# Designing a binder against the exposed strand of Ecotin

One methionine sits at the center of this site, and five residues of the starting binder gather around it. It belongs to Ecotin from Photobacterium, a member of a family known for inhibiting serine proteases. The target, which may be one domain of the full protein, reads:

Target sequence: MKKLSTFAVITALMLSGCAANQDVQQADKTDHIAKVRAELKAYPPATEGMQRHVFILDKLENERERLVEVVISKTMKLDCNHYMLPDALEQEDVKGWGYPFYRYDANIEYMVGTLMACPEDKPDVEKTVRAPRRELYRYNSKLPLVIYAPENLDVSYRLWQPSAK

The binder is a 90-residue miniprotein:

Starting binder: GIRIIIMLPLKDVDKLFAKIIDEDGNEAVLHSYEELVEYLKSLGKKKRDEIAKTIKNFFRIVYENMLKDPEQRKKLKANIEELEELRKMN

Predicted starting complex, target first:
Amino acid sequence: MKKLSTFAVITALMLSGCAANQDVQQADKTDHIAKVRAELKAYPPATEGMQRHVFILDKLENERERLVEVVISKTMKLDCNHYMLPDALEQEDVKGWGYPFYRYDANIEYMVGTLMACPEDKPDVEKTVRAPRRELYRYNSKLPLVIYAPENLDVSYRLWQPSAK
Amino acid sequence: GIRIIIMLPLKDVDKLFAKIIDEDGNEAVLHSYEELVEYLKSLGKKKRDEIAKTIKNFFRIVYENMLKDPEQRKKLKANIEELEELRKMN
């Protein structure tokens, strides 16, 4: 069975080549994450009742053509009406650096409803309520995407590519 | 159908603003929770049930998800309970 042993060695070498490629890609991602996380020291800590959300964006070839939407949401048990979280997202800059970050206001002044009567027999269902989309921001993988929001709200992001037309 | 535009101040939930257009096109403009209660008392049961249920559900959503001030939470919870009682009145 010497040919099978030789074949197994060759197969192991081919698998080693595939593993080495994965190791390089993983090391590059790890280095990228570490470099971007090092920038976090410039960003303020979250205040009481607020949470700092940090997203590390992938390196992309065409980052200048990409936009980021910051999504502030909450899953709630709702009737048939449409609800929105207040439009309270603002962009700020880290002092002295010009690095952008985003803050959803903890001190919301009021809630607005535009309501209609619901059918009597419809049960409440879980739905995700979002803040209005106001602005799209530039994609930049060299900086962390940093969002401060109240602890009871969910934070995510979406990526957009502008239309060629 | 009824249409309601309502603004609920989180610092003082009793100082709400509401504009209510009923199914007949009648308009009410209300500048407080107390005015809302008096308006609801002036309605027949069907309109009262629809409007009170709709606003109660909005208050519940704000109470459960957005309102943090303990004093305002106590007020809004009491208002939710009162709207449910008004909704059920004959």
């Amino acid at each position: 069975m010497k040919k099978l042993s030789t074949f197994a060695v060759i197969t192991a070498l081919m698998l080693s080549g595939c593993a080495a490629n994965q190791d390089v890609q993983q090391a590059d991602k790890t280095d990228h994450i570490a470099k971007v996380r090092a920038e976090l020291k410039a960003y303020p800590p979250a205040t009481e009742g607020m949470q700092r959300h940090v997203f590390i964006l992938d390196k992309l070839e065409n980052e200048r053509e990409r936009l980021v939407e910051v999504v502030i949401s909450k899953t709630m048990k709702l009737d048939c009406n449409h609800y929105m979280l207040p439009d309270a997202l603002e962009q700020e800059d880290v002092k002295g650096w010009g690095y952008p970050f985003y803050r959803y206001d903890a001190n919301i002044e009021y809630m607005v409803g535009t309501l209609m009567a619901c059918p009597e027999d419809k049960p409440d269902v879980e739905k995700t309520v979002r803040a209005p989309r106001r602005e799209l921001y530039r994609y930049n993988s060299k900086l962390p995407l940093v969002i401060y929001a109240p602890e009871n709200l969910d934070v995510s992001y979406r990526l957009w590519q502008p239309s060629a037309k | 159908g009824i249409r309601i535009i309502i603004m609920l101040p989180l610092k003082d939930v009793d100082k709400l603003f509401a504009k209510i257009i009923d199914e007949d096109g009648n308009e009410a403009v209300l500048h407080s929770y107390e005015e809302l209660v008096e308006y609801l008392k002036s309605l027949g049961k069907k309109k009262r049930d629809e409007i009170a249920k709709t606003i109660k559900n909005f208050f519940r959503i704000v109470y459960e998800n957005m309102l943090k001030d303990p004093e305002q939470r106590k007020k809004l919870k009491a208002n939710i309970e009162e709207l449910e009682e008004l909704r059920k009145m004959n």

That methionine is the target's M111, on a strand running from Y110 to L115. The binder's first strand lies alongside it, with I4, I6 and L8 forming backbone hydrogen bonds to L115, G113 and M111. The binder's second helix covers the same surface with side chains. F58 reaches Y83 and much of the strand, I61 sits against L78 and Y83, V62 and M66 meet M111, and R60 forms a salt bridge with D124.

The structures and the binding effects described here were all computed, not measured, and any of them could be wrong. Each variant was compared with the parent sequence, meaning the best design up to that point.

## 1. K19V/E34K

The first variant combined two replacements: K19V on the binder's second strand and E34K on its first helix. Predicted affinity was essentially unchanged, so the starting design remained the parent sequence. Neither position had a steady contact with the target before or after. One replacement removed a positive charge and the other turned a negative charge positive, but both changes happened away from the interface, which probably explains why they mattered so little.

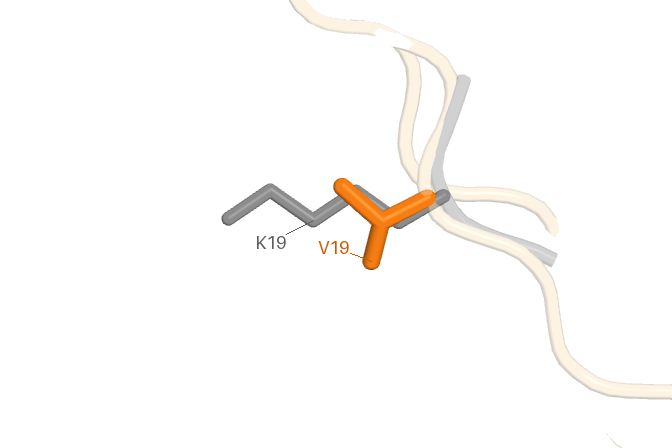
Close-up of K19V, with the old side chain in gray and the new one in orange; target residues are blue where shown, but none is close enough to be drawn here. Throughout, dashed lines are the polar contacts of just the one model drawn; the text counts only contacts that most of the models share.

## 2. I5N

Here the replacement was I5N, in the middle of the binder's first strand. The model saw no real difference in binding, and the parent sequence stayed as it was. I5 had only grazed the target's G113, between two neighbors that do much more, I4 and I6. The new asparagine made a hydrogen bond to T114. Gaining a polar contact while giving up a greasy side chain may have roughly balanced out.

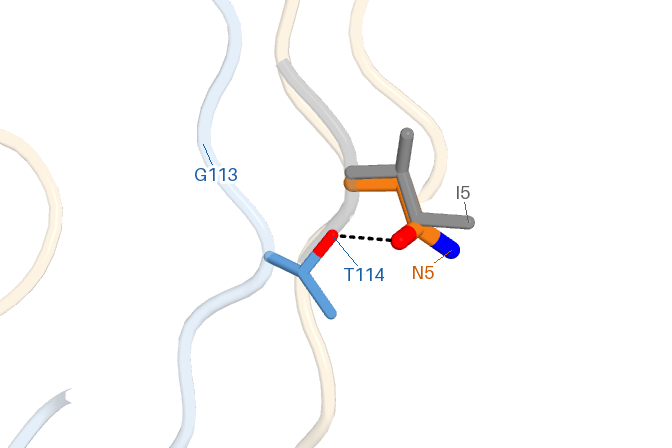
Close-up of I5N, with the target's G113 and T114.

## 3. E50W

This variant carried E50W, near the start of the helix that covers the site. It was predicted to bind about as well as the parent sequence, which was kept. E50 had rested against A117, and the larger, aromatic W50 covered both M116 and A117. Other contacts were traded around it: R3 now met M116 and K11 formed a hydrogen bond to N107, while I2 let go of A117. The extra hydrophobic surface brought no predicted gain, and the contacts do not show clearly why.

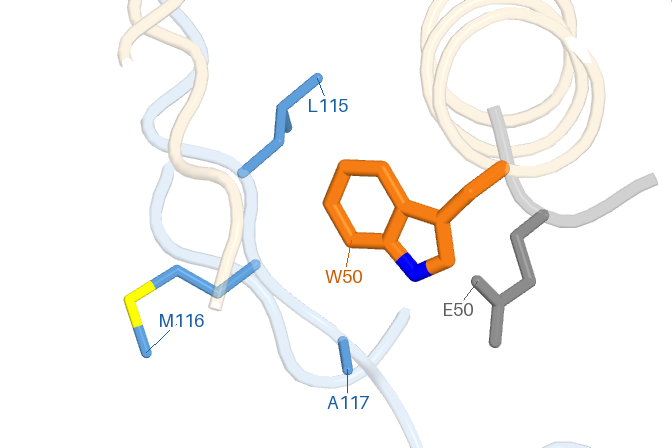
Close-up of E50W, with the target's L115, M116 and A117.

## 4. K19I/E23P

Two replacements away from the target came together: K19I on the second strand and E23P in the loop that follows. This variant was predicted to improve binding, and it became the new parent sequence. Neither residue touched the target before or after, and the only listed change at the interface was a small loss, N65 no longer resting against K74. The contacts therefore do not explain the gain. One possibility is that the pair helped the binder hold its own shape, since proline stiffens a loop. The two replacements were not separated, so neither can take the credit.

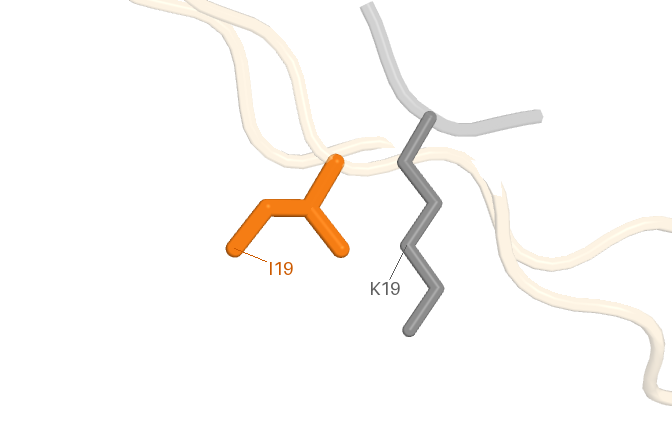
Close-up of K19I, where no target residue is close enough to be drawn.

## 5. R3K/L8P

Both replacements in this variant fell on the first strand: R3K near its beginning and L8P further along. The variant was predicted to destabilize the complex severely, and the parent sequence was retained. K3 kept the positive charge of R3 and the same light touch on L115. At position 8, the backbone hydrogen bond to M111 disappeared, leaving P8 with only slight contacts to E109, Y110 and M111. L10 also lost its hold on Y110. Proline has no backbone N–H to offer, so L8P is the likelier cause, although the two changes were made together.

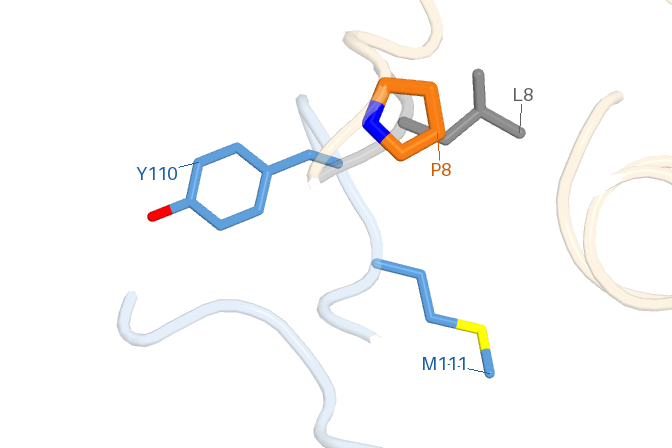
Close-up of L8P, with the target's Y110 and M111.

## 6. I5P/K11Y

This variant put a proline on the first strand, I5P, and an aromatic residue in the loop after it, K11Y. By the model, it was far less likely to bind, and the parent sequence was unchanged. P5 touched G113 as lightly as I5 had. Y11 actually gained contact, settling against N107 and I108 where K11 had made only passing contact with N107 and E109. Meanwhile E50 drifted off A117. Because proline fits poorly within a strand, I5P is a reasonable suspect, but the pair was never split.

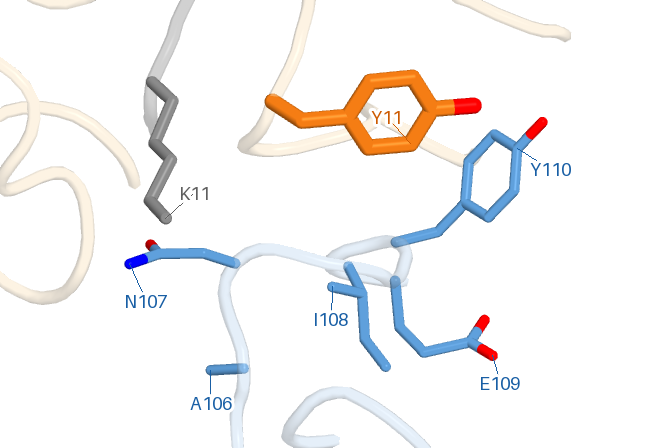
Close-up of K11Y, with the target's A106, N107, I108, E109 and Y110.

## 7. M66E

The single replacement here was M66E, toward the end of the second helix. It was predicted to stabilize the complex, and it was carried forward into the parent sequence. M66 had made hydrophobic contact with K74, M76 and L85. E66 gave up L85 but stayed against M76 and formed a salt bridge with K74. K11 also gained a hydrogen bond to the backbone of N107. A negative charge facing the target's lysine is the simplest reading of the improvement.

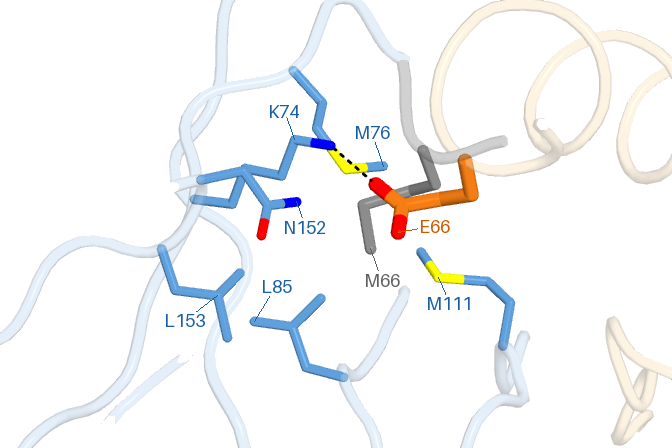
Close-up of M66E, with the target's K74, M76, L85, M111, N152 and L153.

## 8. E66I

Position 66 changed again, this time from glutamate to isoleucine, E66I. Predicted affinity was much lower, so E66 stayed in the parent sequence. The salt bridge with K74 was gone and so was the contact with M76, while I66 leaned on M111 instead. Several neighbors moved too: N65 picked up K74 and a backbone hydrogen bond to N152, but M7 lost V112 and K11 lost its hydrogen bond to N107. Losing the charge that matched K74 probably contributed, alongside this wider rearrangement.

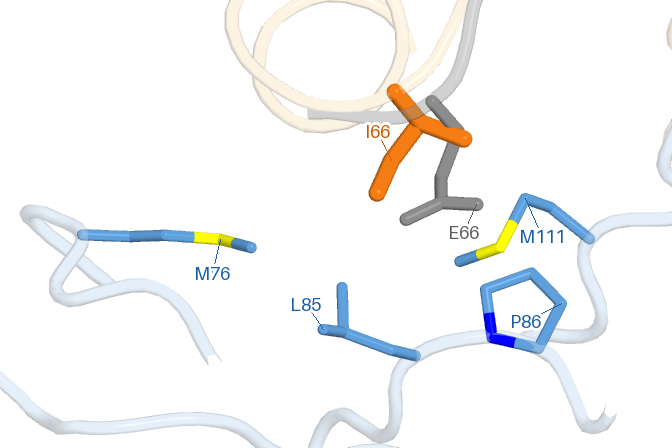
Close-up of E66I, with the old binder laid onto the new pose and the target's M76, L85, P86 and M111 shown.

## 9. I2F/I6Y

Two isoleucines near the start of the binder became aromatic: I2F in the loop before the first strand, and I6Y on the strand itself. The model predicted a drastic loss of binding, and the parent sequence held its place. I2 had only brushed L115, M116 and A117, but I6 had paired with the backbone of G113 and rested on G113 and L115. In the variant, neither new residue could be placed reliably, so the details of its contacts cannot be trusted. The larger rings may simply not fit where the strand lies close to the target, though the pair does not show which one did the harm.

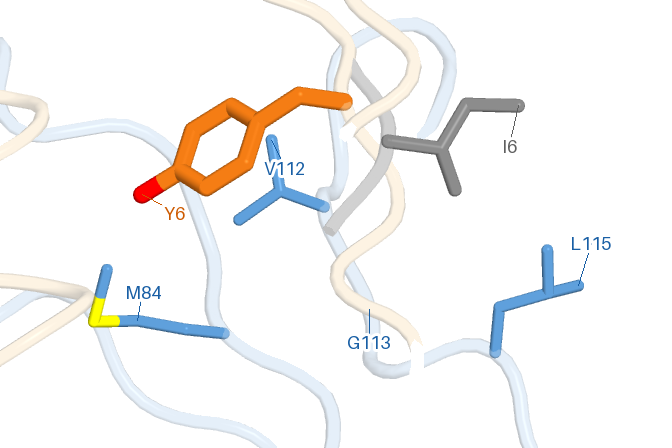
Close-up of I6Y, with the target's M84, V112, G113 and L115.

## 10. I2K/E66W

This variant joined I2K, in the opening loop, with E66W, on the second helix. It was predicted to impair binding badly, and the parent sequence was not replaced. K2 had no steady contact with the target. W66 touched more of it than E66 had, meeting K74, M76, L85, M111 and L153, but without the salt bridge. The first strand suffered as well: L8 lost its backbone hydrogen bond to M111, I6 left G113 and L10 left Y110. A bulky, uncharged side chain at position 66 may have disturbed the strand, but I2K could also have played a part.

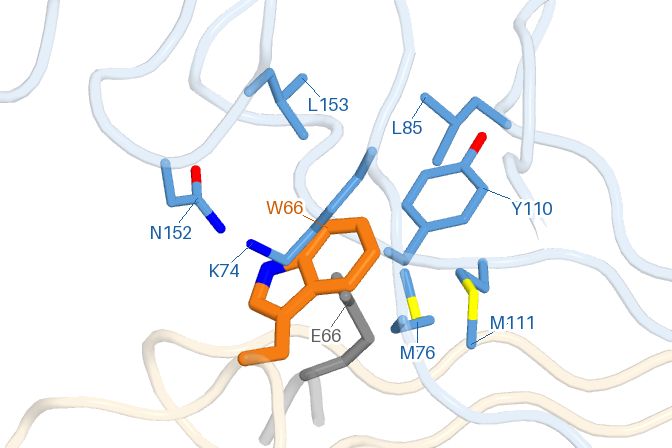
Close-up of E66W, with the target's K74, M76, L85, Y110, M111, N152 and L153.

## 11. L8M

The replacement was L8M, on the first strand opposite M111. Binding was predicted to be about the same, and the parent sequence did not change. M8 kept the backbone hydrogen bond to M111 that L8 had made. Leucine and methionine are both hydrophobic and similar in size, so a neutral result is easy to accept.

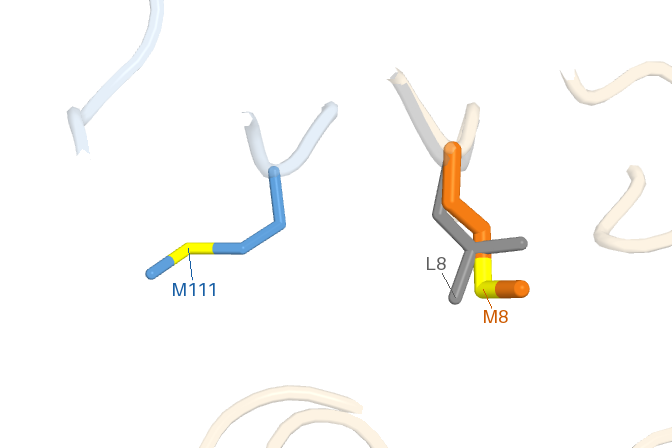
Close-up of L8M, with the target's M111.

## 12. I80M

I80M fell on the binder's third helix. The model gave it no clear advantage or penalty, so the parent sequence carried on. Neither I80 nor M80 had a steady contact with the target. Exchanging one hydrophobic residue for another this far from the interface would not be expected to affect it much.

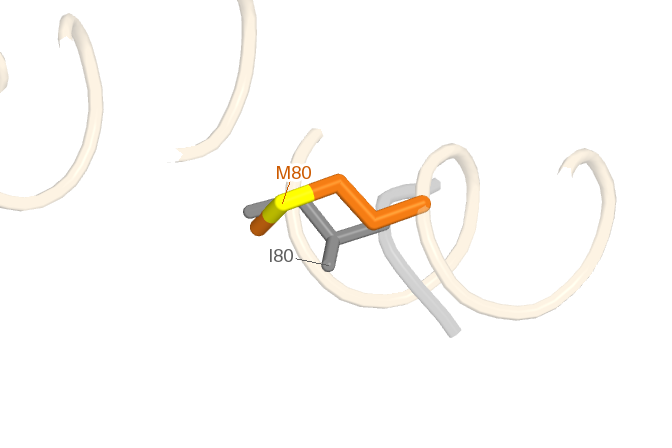
Close-up of I80M, where no target residue is close enough to be drawn.

## 13. I4Y

Here I4, on the first strand, became tyrosine: I4Y. This variant was much less likely to bind, by the model, and I4 remained in the parent sequence. Y4 kept both the backbone hydrogen bond to L115 and the contact with its side chain. The losses came further along, where I6 left G113, L10 left Y110 and K11 lost its hydrogen bond to N107. A plausible reading is that the bulkier ring pushed the strand slightly out of place.

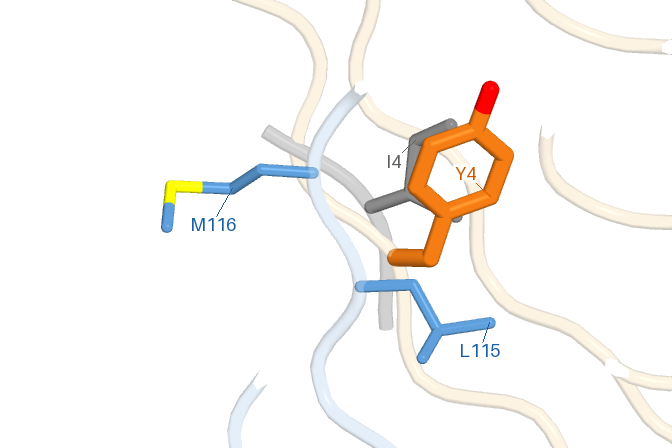
Close-up of I4Y, with the target's L115 and M116.

## 14. K53A

K53A removed a long, charged side chain from the second helix. Predicted affinity stayed level, and the parent sequence was kept. Although this helix covers the site, neither K53 nor A53 held a steady contact with the target. The lysine's charge apparently did little for binding.

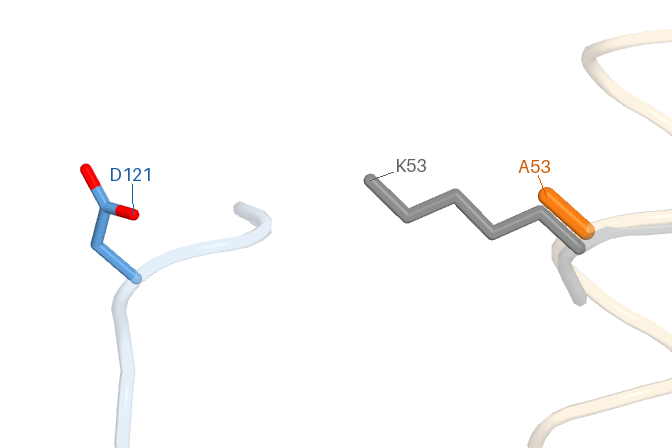
Close-up of K53A, with the target's D121.

## 15. I4V/I61F

This variant paired a small trim on the first strand, I4V, with a larger aromatic residue on the second helix, I61F. It was predicted to destabilize the complex strongly, and the parent sequence stood. V4 kept both of I4's interactions with L115. F61 still met L78 and Y83, but exchanged D79 for M76. Around it, R60 lost its salt bridge with D124, N57 its hydrogen bond to D79, and E50 its contact with A117. The larger ring at position 61 may have shifted the helix, though I4V was not tested apart from it.

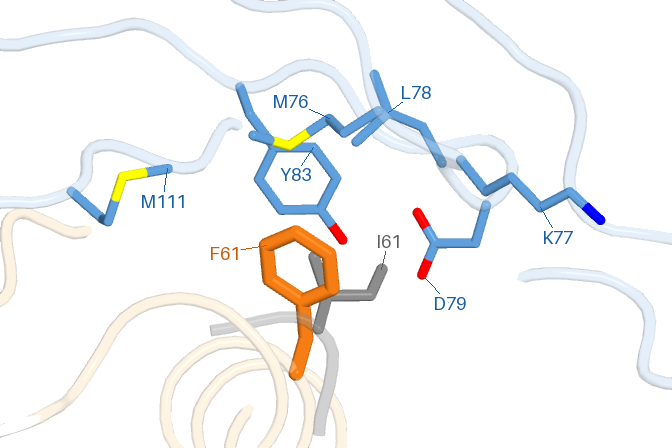
Close-up of I61F, with the target's M76, K77, L78, D79, Y83 and M111.

## 16. E50Q/N57S

Two polar residues on the second helix were replaced together: E50Q and N57S. The predicted effect was negligible, and the parent sequence stayed the same. Q50 no longer had a steady contact with A117. S57, though smaller than N57, kept the hydrogen bond to D79. Preserving that polar contact may be why the variant held up.

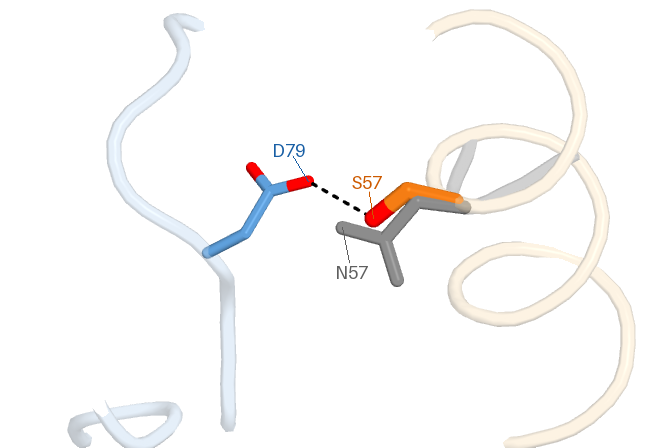
Close-up of N57S, with the target's D79.

## 17. E66K

E66K reversed the charge at position 66. It was predicted to bind less well, a plain loss but not a drastic one, and E66 was retained in the parent sequence. K66 still touched M76, but the salt bridge with K74 was gone. Two positive charges near each other would be expected to repel, which fits the result.

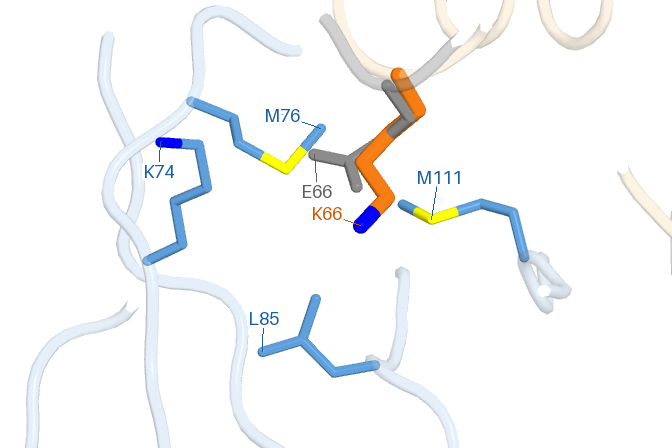
Close-up of E66K, with the target's K74, M76, L85 and M111.

## 18. R3H/N65T

The replacements were R3H, at the start of the first strand, and N65T, near the end of the second helix. Together they left predicted binding about where it was, and the parent sequence was not replaced. H3 settled against M116, where R3 had only skimmed L115. T65 made lighter contact than N65 had with M76, along with slight touches on K74 and K77, and E50 came away from A117. These small gains and losses may have offset one another.

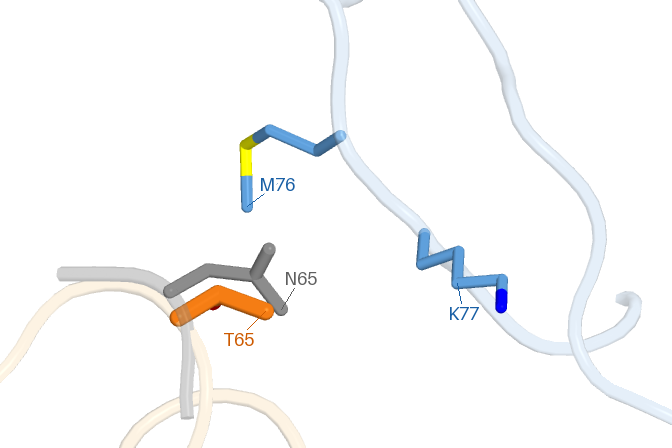
Close-up of N65T, with the target's M76 and K77.

## The best design

The best design was the starting binder with K19I, E23P and M66E. It was predicted to bind far better than the start.

Final binder: GIRIIIMLPLKDVDKLFAIIIDPDGNEAVLHSYEELVEYLKSLGKKKRDEIAKTIKNFFRIVYENELKDPEQRKKLKANIEELEELRKMN

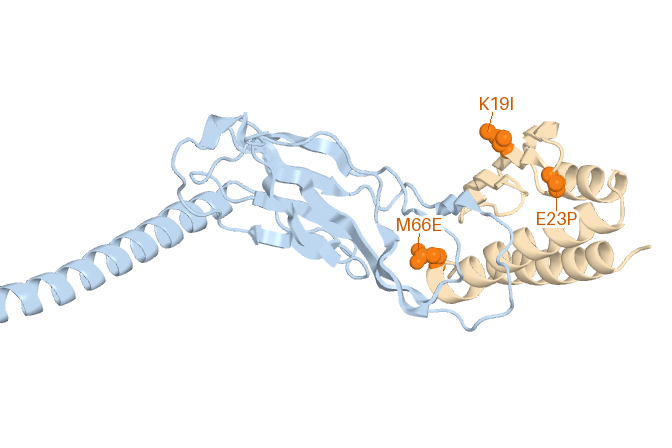
The whole final complex, with the target in pale blue, the binder in pale orange, and the side chains that differ from the start as orange spheres.

## What this target wants from a binder

The predictions favor a strand laid neatly along the target's Y110 to L115. I4, I6 and L8 carry that pairing through their backbones, and their side chains should be hydrophobic and modest in size. Methionine was as good as leucine at position 8. Tyrosine at position 4 was predicted to be very costly, and the variant with tyrosine at position 6 also fell sharply, though I2F came with it. Both variants that put a proline on this strand did badly too. Each had a second replacement, so the case against proline is strong but not closed.

Behind the strand, the second helix supplies the hydrophobic cover. T54, F58, I61 and V62 sit over L78, Y83, M111 and L115. Only I61 was changed, and the phenylalanine variant fared much worse, with I4V as a possible accomplice.

Charge matters most clearly at position 66. Glutamate, facing K74, was predicted to be better than methionine, isoleucine or lysine, each tested alone. Tryptophan did badly as well, though alongside I2K. More contact was no substitute for the right charge. R60, opposite D124, follows the same logic but was never varied. E64 sits near D124 with the same negative charge, so a neutral or positive residue there is an untested idea.

Other positions look forgiving. Position 50 accepted tryptophan alone and glutamine in a pair, and serine could stand in for N57 while keeping the hydrogen bond to D79. Changes away from the interface were mostly neutral, but K19I/E23P suggests that they can still help, for reasons the contacts do not reveal.